Designing a nanobody against a bacterial PIN domain-containing protein

Target sequence: MSYLLDTHVFLWALSNPDRIRSEIRALILNPLYPVFISAISAVEISIKQTLGKLQAPNNLEQEIEKRGFQTLALEYRHGARLRHLPNHHQDPFDRLLLAQALEESLTLITHDKKLTSYSAKVLLT

Starting nanobody, numbered sequentially along the chain: QVQLQESGGGLVQPGGSLRLSCAASGTISKYSTLGWYRQAPGKERELVASITSGDRAGYAESVEGRFTISRDNVKNTLYLQMNSLKPEDTAMYYCRDFRTRSWGQGTQVTVSS

Here is the predicted structure of the unmutated complex.
């Protein structure tokens, strides 16, 4: 089973791990379960920090490595899948993360309860 | 463009040891998580060991204490040391680079009296 963290869960893993449910925290700490961090999260963090909406460390790639997470590149097919997702009221970054998770057969870990309605491959924390 | 080639499989007696190698045709990123999977006949491919870029290893419960995963980033090689082998370890063993999502072709391990 392989996982993709949404951006907020990734930031919690870095700074506030107790905000992640304990059973989910155990999964992402176990090296047997690959955990991915999307390039989309780097984009979201950069944009939202510039707007004053989010705080994050400057050395994200080093923080990813330190935790044994794996980077996941954005490809054209991830963006293309976005056109086929229902519900246009969701955050575009979350929608693209979901599209990427579906395309790559990853389980998306998110705090956003609304995303669970799109797929059984969404794990709420 | 990394291509992976497993080697080191073979026939061994129960209790024996083997060391599998996975060689890459190009450079494996030092940031990649690497893993060994196995697939027995009629079963799904399962992850048995993984190693992060920081050399933190994880093992399936069925192999923990008997298998050791390691990597050599200079040689672009992933290893699996398999000790105390059992008949249930009989399978085709595959390596994988999680960053590129590449597979190798596999190497057969057969544990039989």
């Amino acid at each position: 089973m392989s996982y993709l963290l949404d951006t907020h869960v990734f930031l919690w893993a870095l700074s506030n791990p107790d905000r992640i449910r304990s059973e989910i925290r155990a999964l992402i700490l176990n090296p047997l379960y690959p955990v991915f961090i999307s390039a989309i999260s780097a984009v979201e963090i950069s944009i939202k920090q510039t707007l004053g909406k989010l705080q994050a460390p400057n050395n994200l790639e080093q923080e990813i490595e330190k935790r044994g997470f794996q980077t996941l590149a954005l490809e054209y097919r991830h963006g293309a899948r976005l056109r086929h997702l229902p519900n246009h009221h969701q955050d575009p970054f979350d929608r693209l993360l979901l599209a990427q998770a579906l395309e790559e057969s990853l389980t998306l870990i998110t705090h956003d309860k609304k995303l669970t309605s799109y797929s059984a491959k969404v794990l709420l924390t | 463009q990394v291509q992976l080639q497993e080697s080191g499989g073979g026939l061994v007696q129960p209790g024996g040891s083997l060391r599998l190698s996975c060689a890459a045709s190009g450079t494996i990123s030092k940031y990649s998580t690497l893993g060994w999977y196995r697939q027995a006949p009629g079963k799904e491919r399962e992850l048995v060991a993984s190693i992060t870029s920081g050399d933190r290893a994880g093992y399936a419960e069925s192999v923990e204490g008997r298998f050791t995963i390691s990597r050599d980033n200079v040689k672009n090689t992933l290893y699996l040391q398999m000790n105390s082998l059992k008949p249930e370890d009989t399978a085709m063993y595959y390596c994988r680079d999680f960053r590129t999502r590449s597979w190798g072709q596999g190497t057969q391990v057969t544990v039989s009296s």

All structures and binding effects here were predicted by computation, and none was measured in an experiment.

1. The first mutant put aspartate in place of the nanobody's Ser53 and alanine in place of its Gly58. It was far inferior by the score to the starting sequence, which remained the working design. In CDR2, Ser53 had grazed the target's Glu65, and Gly58 its Pro31 and Leu32. The mutant could not be placed confidently, perhaps through charge repulsion near Glu65 or crowding at position 58.

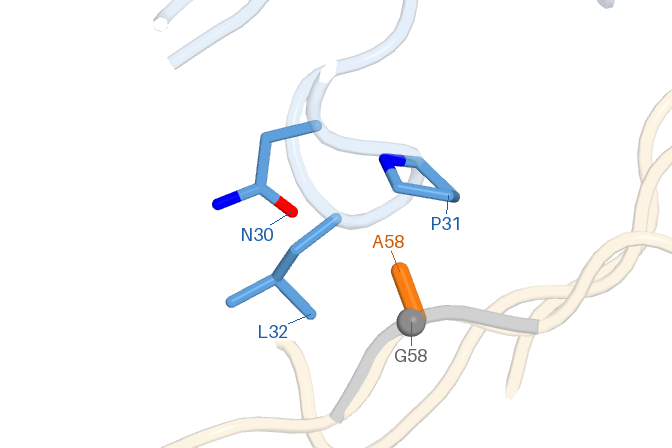
Alanine in place of Gly58, overlaid on the earlier pose near the target's Pro31 and Leu32, with the old side chain gray, the new one orange and target residues blue. The close-ups each come from a single predicted structure, whose polar contacts are dashed; the discussion ignores those that don't recur across predictions.

2. Leucine in place of Arg56, in CDR2, was inferior by the score and was dropped. The arginine had rested on the target's Pro31 and hydrogen-bonded to the backbone of its Leu29 and Arg67. A leucine side chain cannot donate such bonds, which may be why no reliable pose emerged.

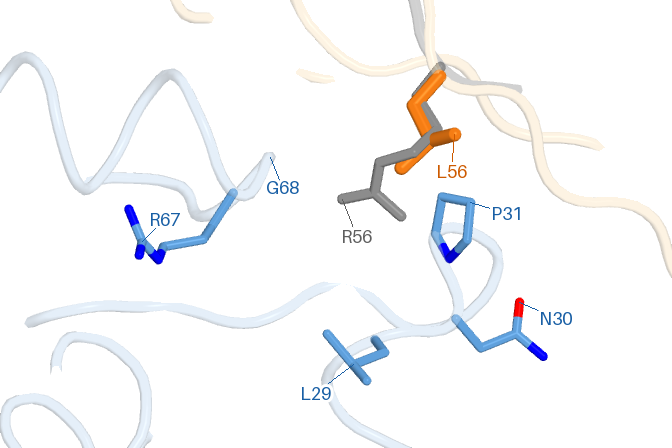
Leucine in place of Arg56, beside the target's Leu29, Pro31 and Arg67.

3. With aspartate in place of Arg56, the mutant scored as inferior to the working design. Its pose was uncertain. Short and negatively charged, aspartate is a poor partner for the target backbone carbonyls that the arginine presumably reached.

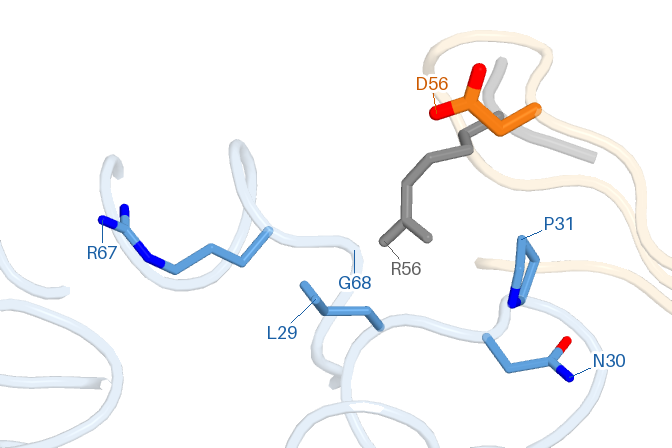
Aspartate in place of Arg56, near the target's Leu29, Pro31 and Arg67.

4. Serine in place of Thr52 came with tyrosine in place of Arg56, and the pair was inferior by the score. Thr52, also in CDR2, had lain against the target's Gly68. Serine removed a methyl group there, while tyrosine traded a flexible, charged side chain for a stiff ring. Either might account for the lack of a dependable pose.

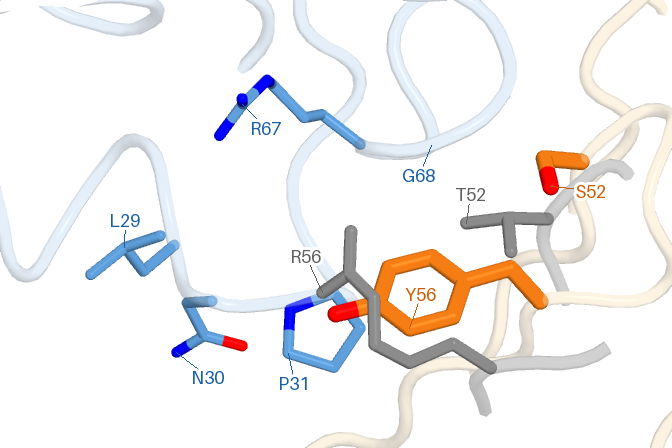
Tyrosine in place of Arg56 and serine in place of Thr52, with the target's Pro31, Arg67 and Gly68.

5. Leucine in place of Gly58, together with lysine in place of Arg101, gave a far inferior score. Arg101 in CDR3 had formed a salt bridge and a backbone hydrogen bond with the target's Glu104. Lysine keeps the charge but has fewer bonding options, and leucine adds bulk beside the target's Pro31 and Leu32. No trustworthy pose was available to distinguish these effects.

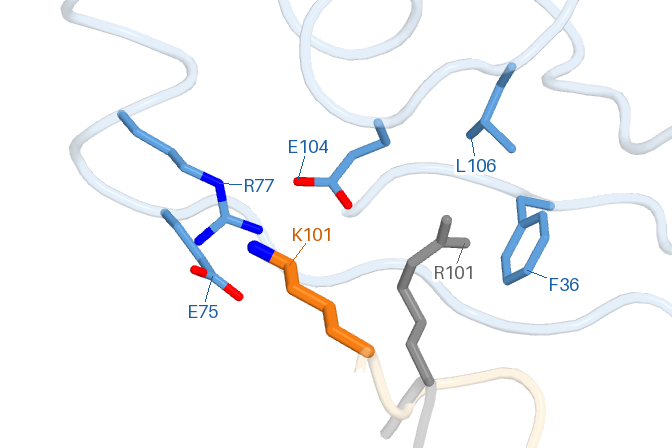
Lysine in place of Arg101, overlaid on the earlier pose near the target's Glu75, Arg77 and Glu104.

6. Aspartate in place of Thr52 and lysine in place of Tyr59 made a mutant that was inferior by the score. These CDR2 substitutions put charges where threonine had met the target's Gly68 and tyrosine had brushed its Leu32. Neither target residue offers a countercharge, a possible reason the placement became uncertain.

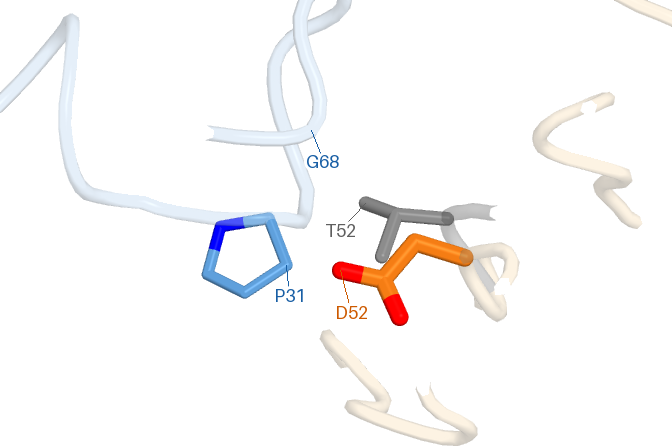
Aspartate in place of Thr52, next to the target's Pro31 and Gly68.

7. For leucine in place of Ser50, the score was far inferior. This CDR2 serine had hydrogen-bonded to the backbone of the target's Pro31. The mutant had no convincing pose, suggesting that the spot needed a small side chain, a hydroxyl, or both.

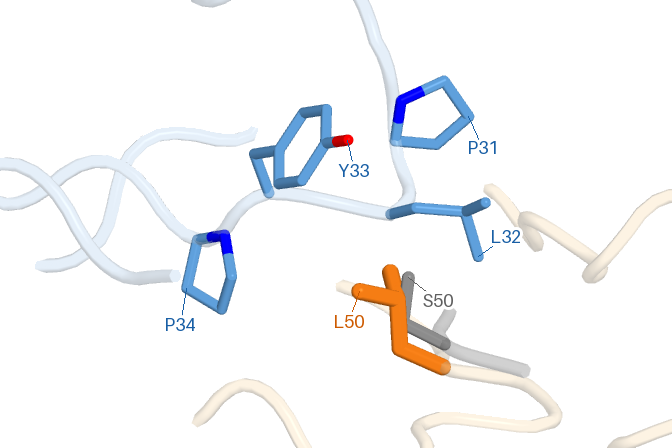
Leucine in place of Ser50, facing the target's Pro31, Leu32 and Pro34.

8. Valine in place of Ser32, combined with proline in place of Ser50, proved inferior by the score. Ser32 in CDR1 had only skimmed the target's Gln70. Proline removed the hydroxyl near the target's Pro31 and may have distorted the nanobody's strand, but with two substitutions and an unresolved pose, the cause stayed open.

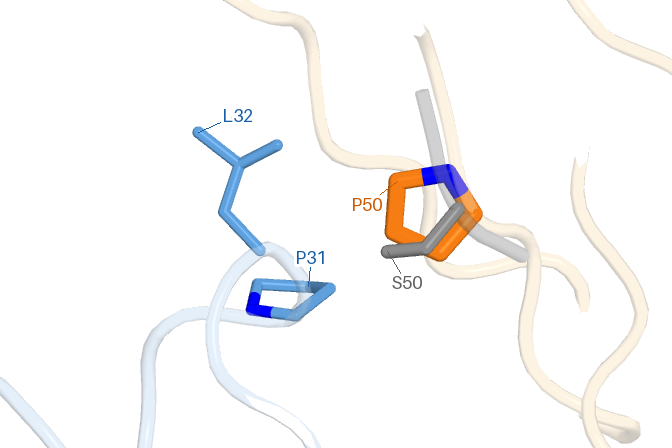
Proline in place of Ser50, by the target's Pro31 and Leu32.

9. Methionine in place of Tyr31, in CDR1, was superior by the score, and this mutant became the working design. Both side chains lay against Glu65 on a target helix. Elsewhere, the nanobody's Arg101 came close to the target's Arg77, a pairing of like charges. These contacts did not explain the gain.

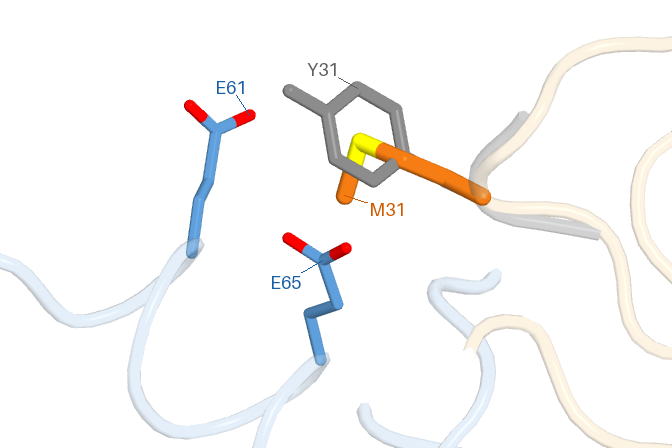
Methionine in place of Tyr31, alongside the target's Glu61 and Glu65.

10. Serine in place of Gly58 and phenylalanine in place of Tyr59 scored as far inferior to the Met31 working design. Both original residues had only light contact with the target's Pro31–Leu32 loop, yet the mutant had no reliable pose. Position 58 may lack room for a side chain, though the lost tyrosine hydroxyl could also have mattered.

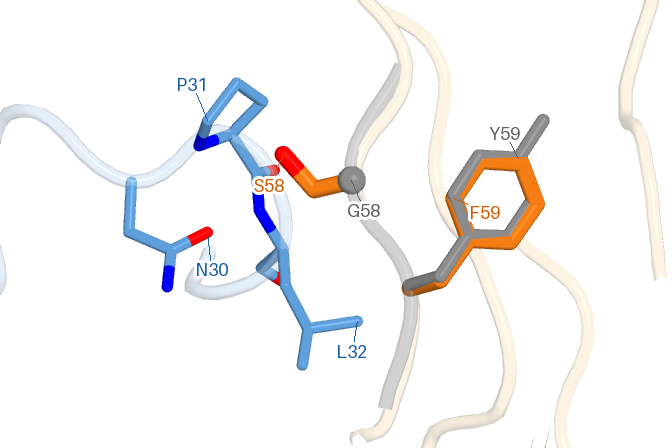
Serine in place of Gly58 and phenylalanine in place of Tyr59, overlaid on the earlier pose by the target's Pro31 and Leu32.

11. Threonine in place of Ala57 left the score essentially level, so the working design stayed. Either residue at this CDR2 position just grazed the target's Pro31, which may explain the tolerance. The nanobody's Thr52 gained contact with that proline, to no evident benefit.

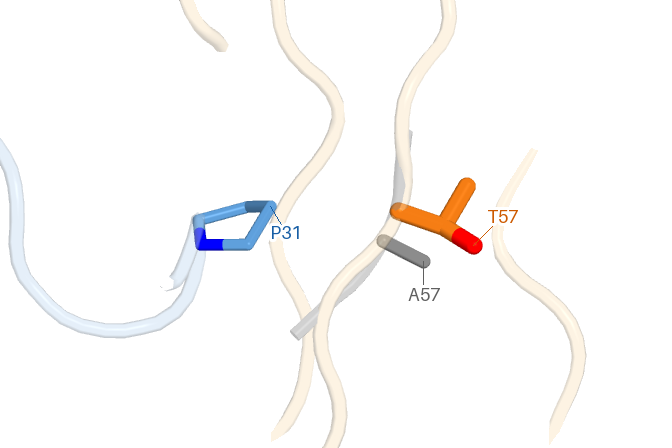
Threonine in place of Ala57, near the target's Pro31.

12. The mutant with tyrosine in place of Ser50 was far inferior by the score. In the working design, the serine hydrogen-bonded to the backbone of the target's Pro31 and Leu32. Tyrosine also has a hydroxyl, but carries it beyond a large ring that probably did not fit. The pose was left in doubt.

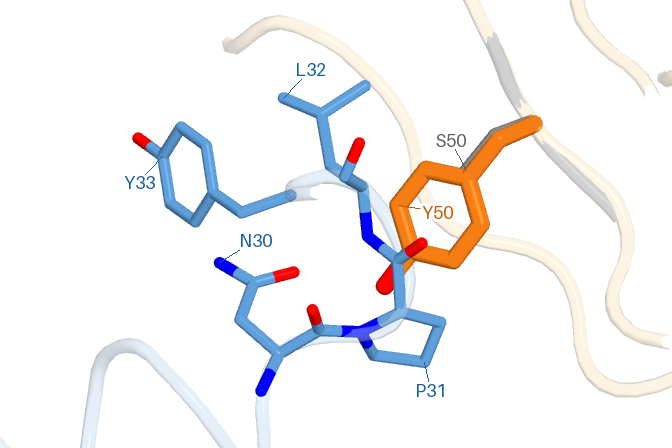
Tyrosine in place of Ser50, overlaid on the earlier pose at the target's Pro31 and Leu32.

13. Aspartate in place of Arg56, now alongside Met31, gave a far inferior score. Here the arginine had leaned on the target's Pro31 and bonded to the backbone of its Arg67. Aspartate seemed unable to fill either role, and again no firm placement emerged.

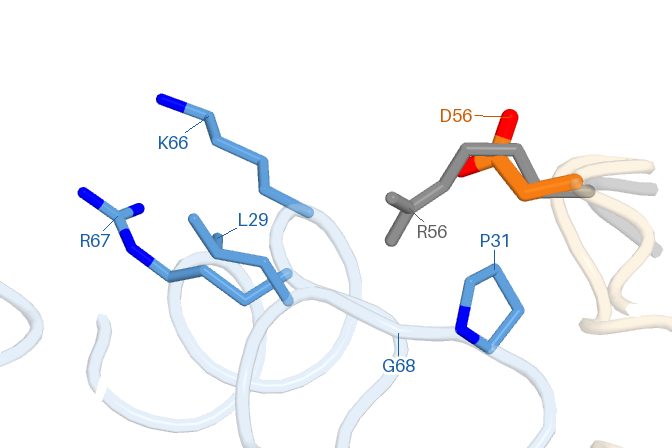
Aspartate in place of Arg56, with the target's Pro31, Arg67 and Gly68.

14. Phenylalanine in place of Arg56 was paired with leucine in place of Phe98, and by the score the result was far inferior. Phe98 in CDR3 had covered the target's Pro34 and Phe36, a nonpolar patch suited to an aromatic ring. Shrinking that side chain or losing the arginine's hydrogen bond could explain the unsettled pose.

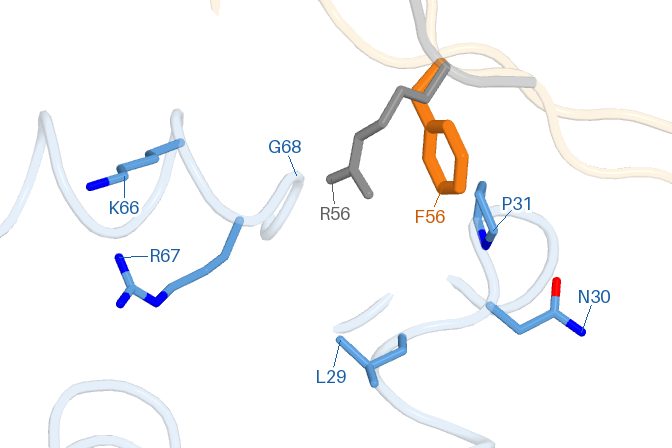
Phenylalanine in place of Arg56, overlaid on the earlier pose near the target's Pro31 and Arg67.

15. Phenylalanine in place of Ser50 came out far inferior by the score. It offered no hydroxyl to the target's Pro31–Leu32 backbone and yielded no credible pose. With the leucine and tyrosine mutants, this pointed to a site too tight for bulky side chains.

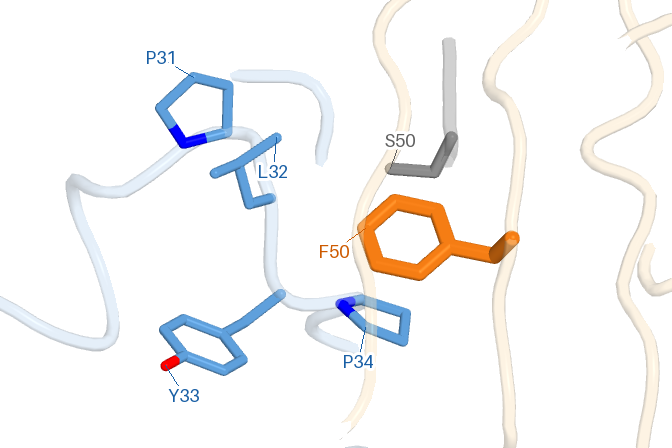
Phenylalanine in place of Ser50, beside the target's Pro31, Leu32 and Pro34.

16. Serine in place of Thr33, with histidine in place of Gly58, made the score far inferior. Thr33 in CDR1 had formed a backbone hydrogen bond with the target's Gln70, which serine could in principle keep. The mutant had no dependable pose, like every other that replaced Gly58. That suggested crowding, although position 58 was never changed alone.

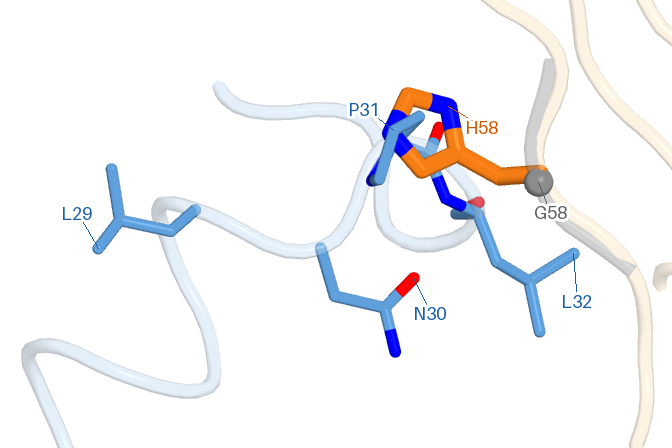
Histidine in place of Gly58, overlaid on the earlier pose near the target's Asn30, Pro31 and Leu32.

17. Lysine in place of Met31 and leucine in place of Gly54 were together superior by the score, and both entered the working design. Lys31 kept methionine's packing against the target's Glu65 and added salt bridges to Glu61 and Glu65. Leu54 in CDR2 settled on the target's Gly68, where glycine had made no steady contact. The nanobody's Thr52 shifted from Gly68 to Pro31, while its Ser50 and Arg56 lost their bonds to the backbone of Pro31 and Arg67, respectively. The new contacts apparently outweighed these losses, but neither substitution could be credited alone.

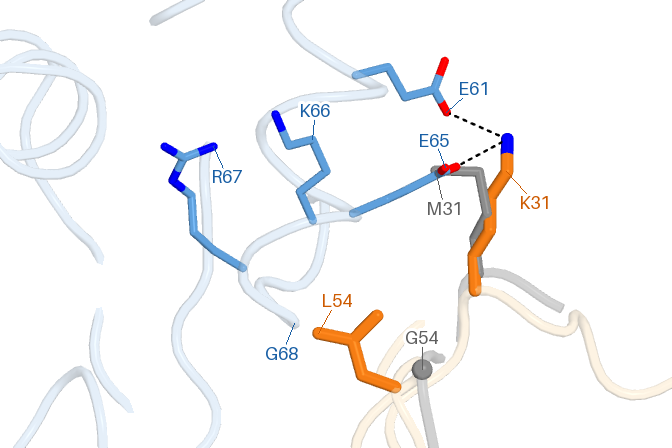
Lysine in place of Met31 and leucine in place of Gly54, with the target's Glu61, Glu65 and Gly68.

18. With alanine in place of Thr33, the score was superior, and the substitution was kept. Alanine retained the backbone hydrogen bond to the target's Gln70 and also nestled against that residue. The nanobody's Lys31 and Arg99 gained backbone hydrogen bonds to Gln70, so the smaller side chain may have let the chains sit closer. In exchange, Lys31 lost its salt bridge to the target's Glu61, Leu47 its contact with Pro34, and Arg99 its packing on Gln70.

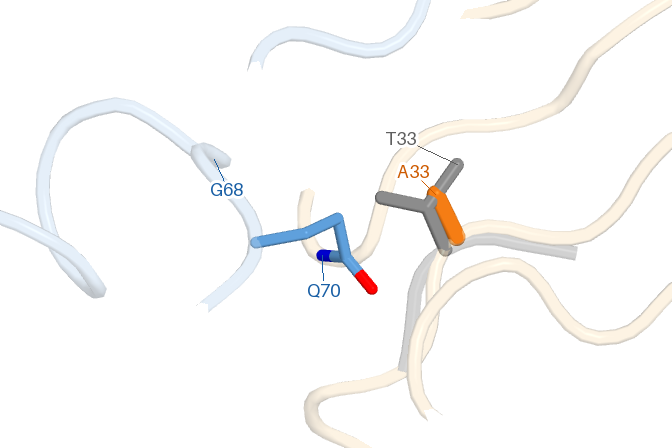
Alanine in place of Thr33, near the target's Gly68 and Gln70.

The best design overall carried Lys31, Ala33 and Leu54. It was far superior to the start by the score, and its interface was predicted with confidence.

Final sequence: QVQLQESGGGLVQPGGSLRLSCAASGTISKKSALGWYRQAPGKERELVASITSLDRAGYAESVEGRFTISRDNVKNTLYLQMNSLKPEDTAMYYCRDFRTRSWGQGTQVTVSS

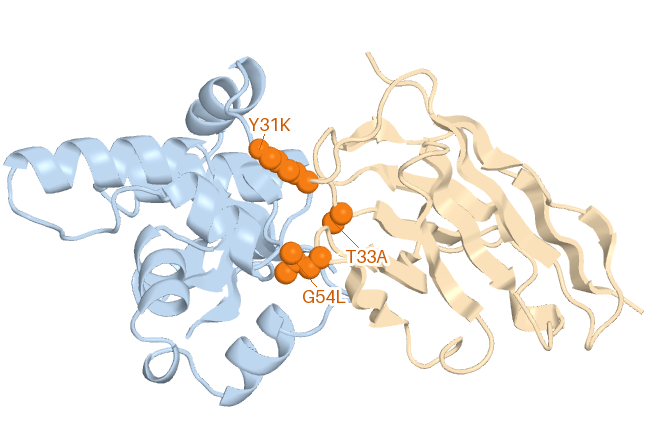
The whole final complex, with the target pale blue, the nanobody pale orange and the side chains that differ from the start as orange spheres.

For this target, the predictions favor a small residue at nanobody position 33, with positions 31, 33 and 99 making backbone hydrogen bonds to the target's Gln70. They also favor the combination of a long, positive side chain at 31, facing the target's Glu65, and a nonpolar one at 54, over its Gly68.

Around the target's Pro31 and Leu32, the modelled interface relies on the nanobody's small, polar Ser50, with packing from Thr52, Arg56 and framework Leu47. In CDR3, aromatic Phe98 covers the target's Pro34 and Phe36, and positive Arg101 pairs with its Glu75 and Glu104, despite the nearby Arg77. The predictions argue against bulk at position 50, against replacing Arg56, especially with an acid, and, more tentatively, against any side chain at position 58.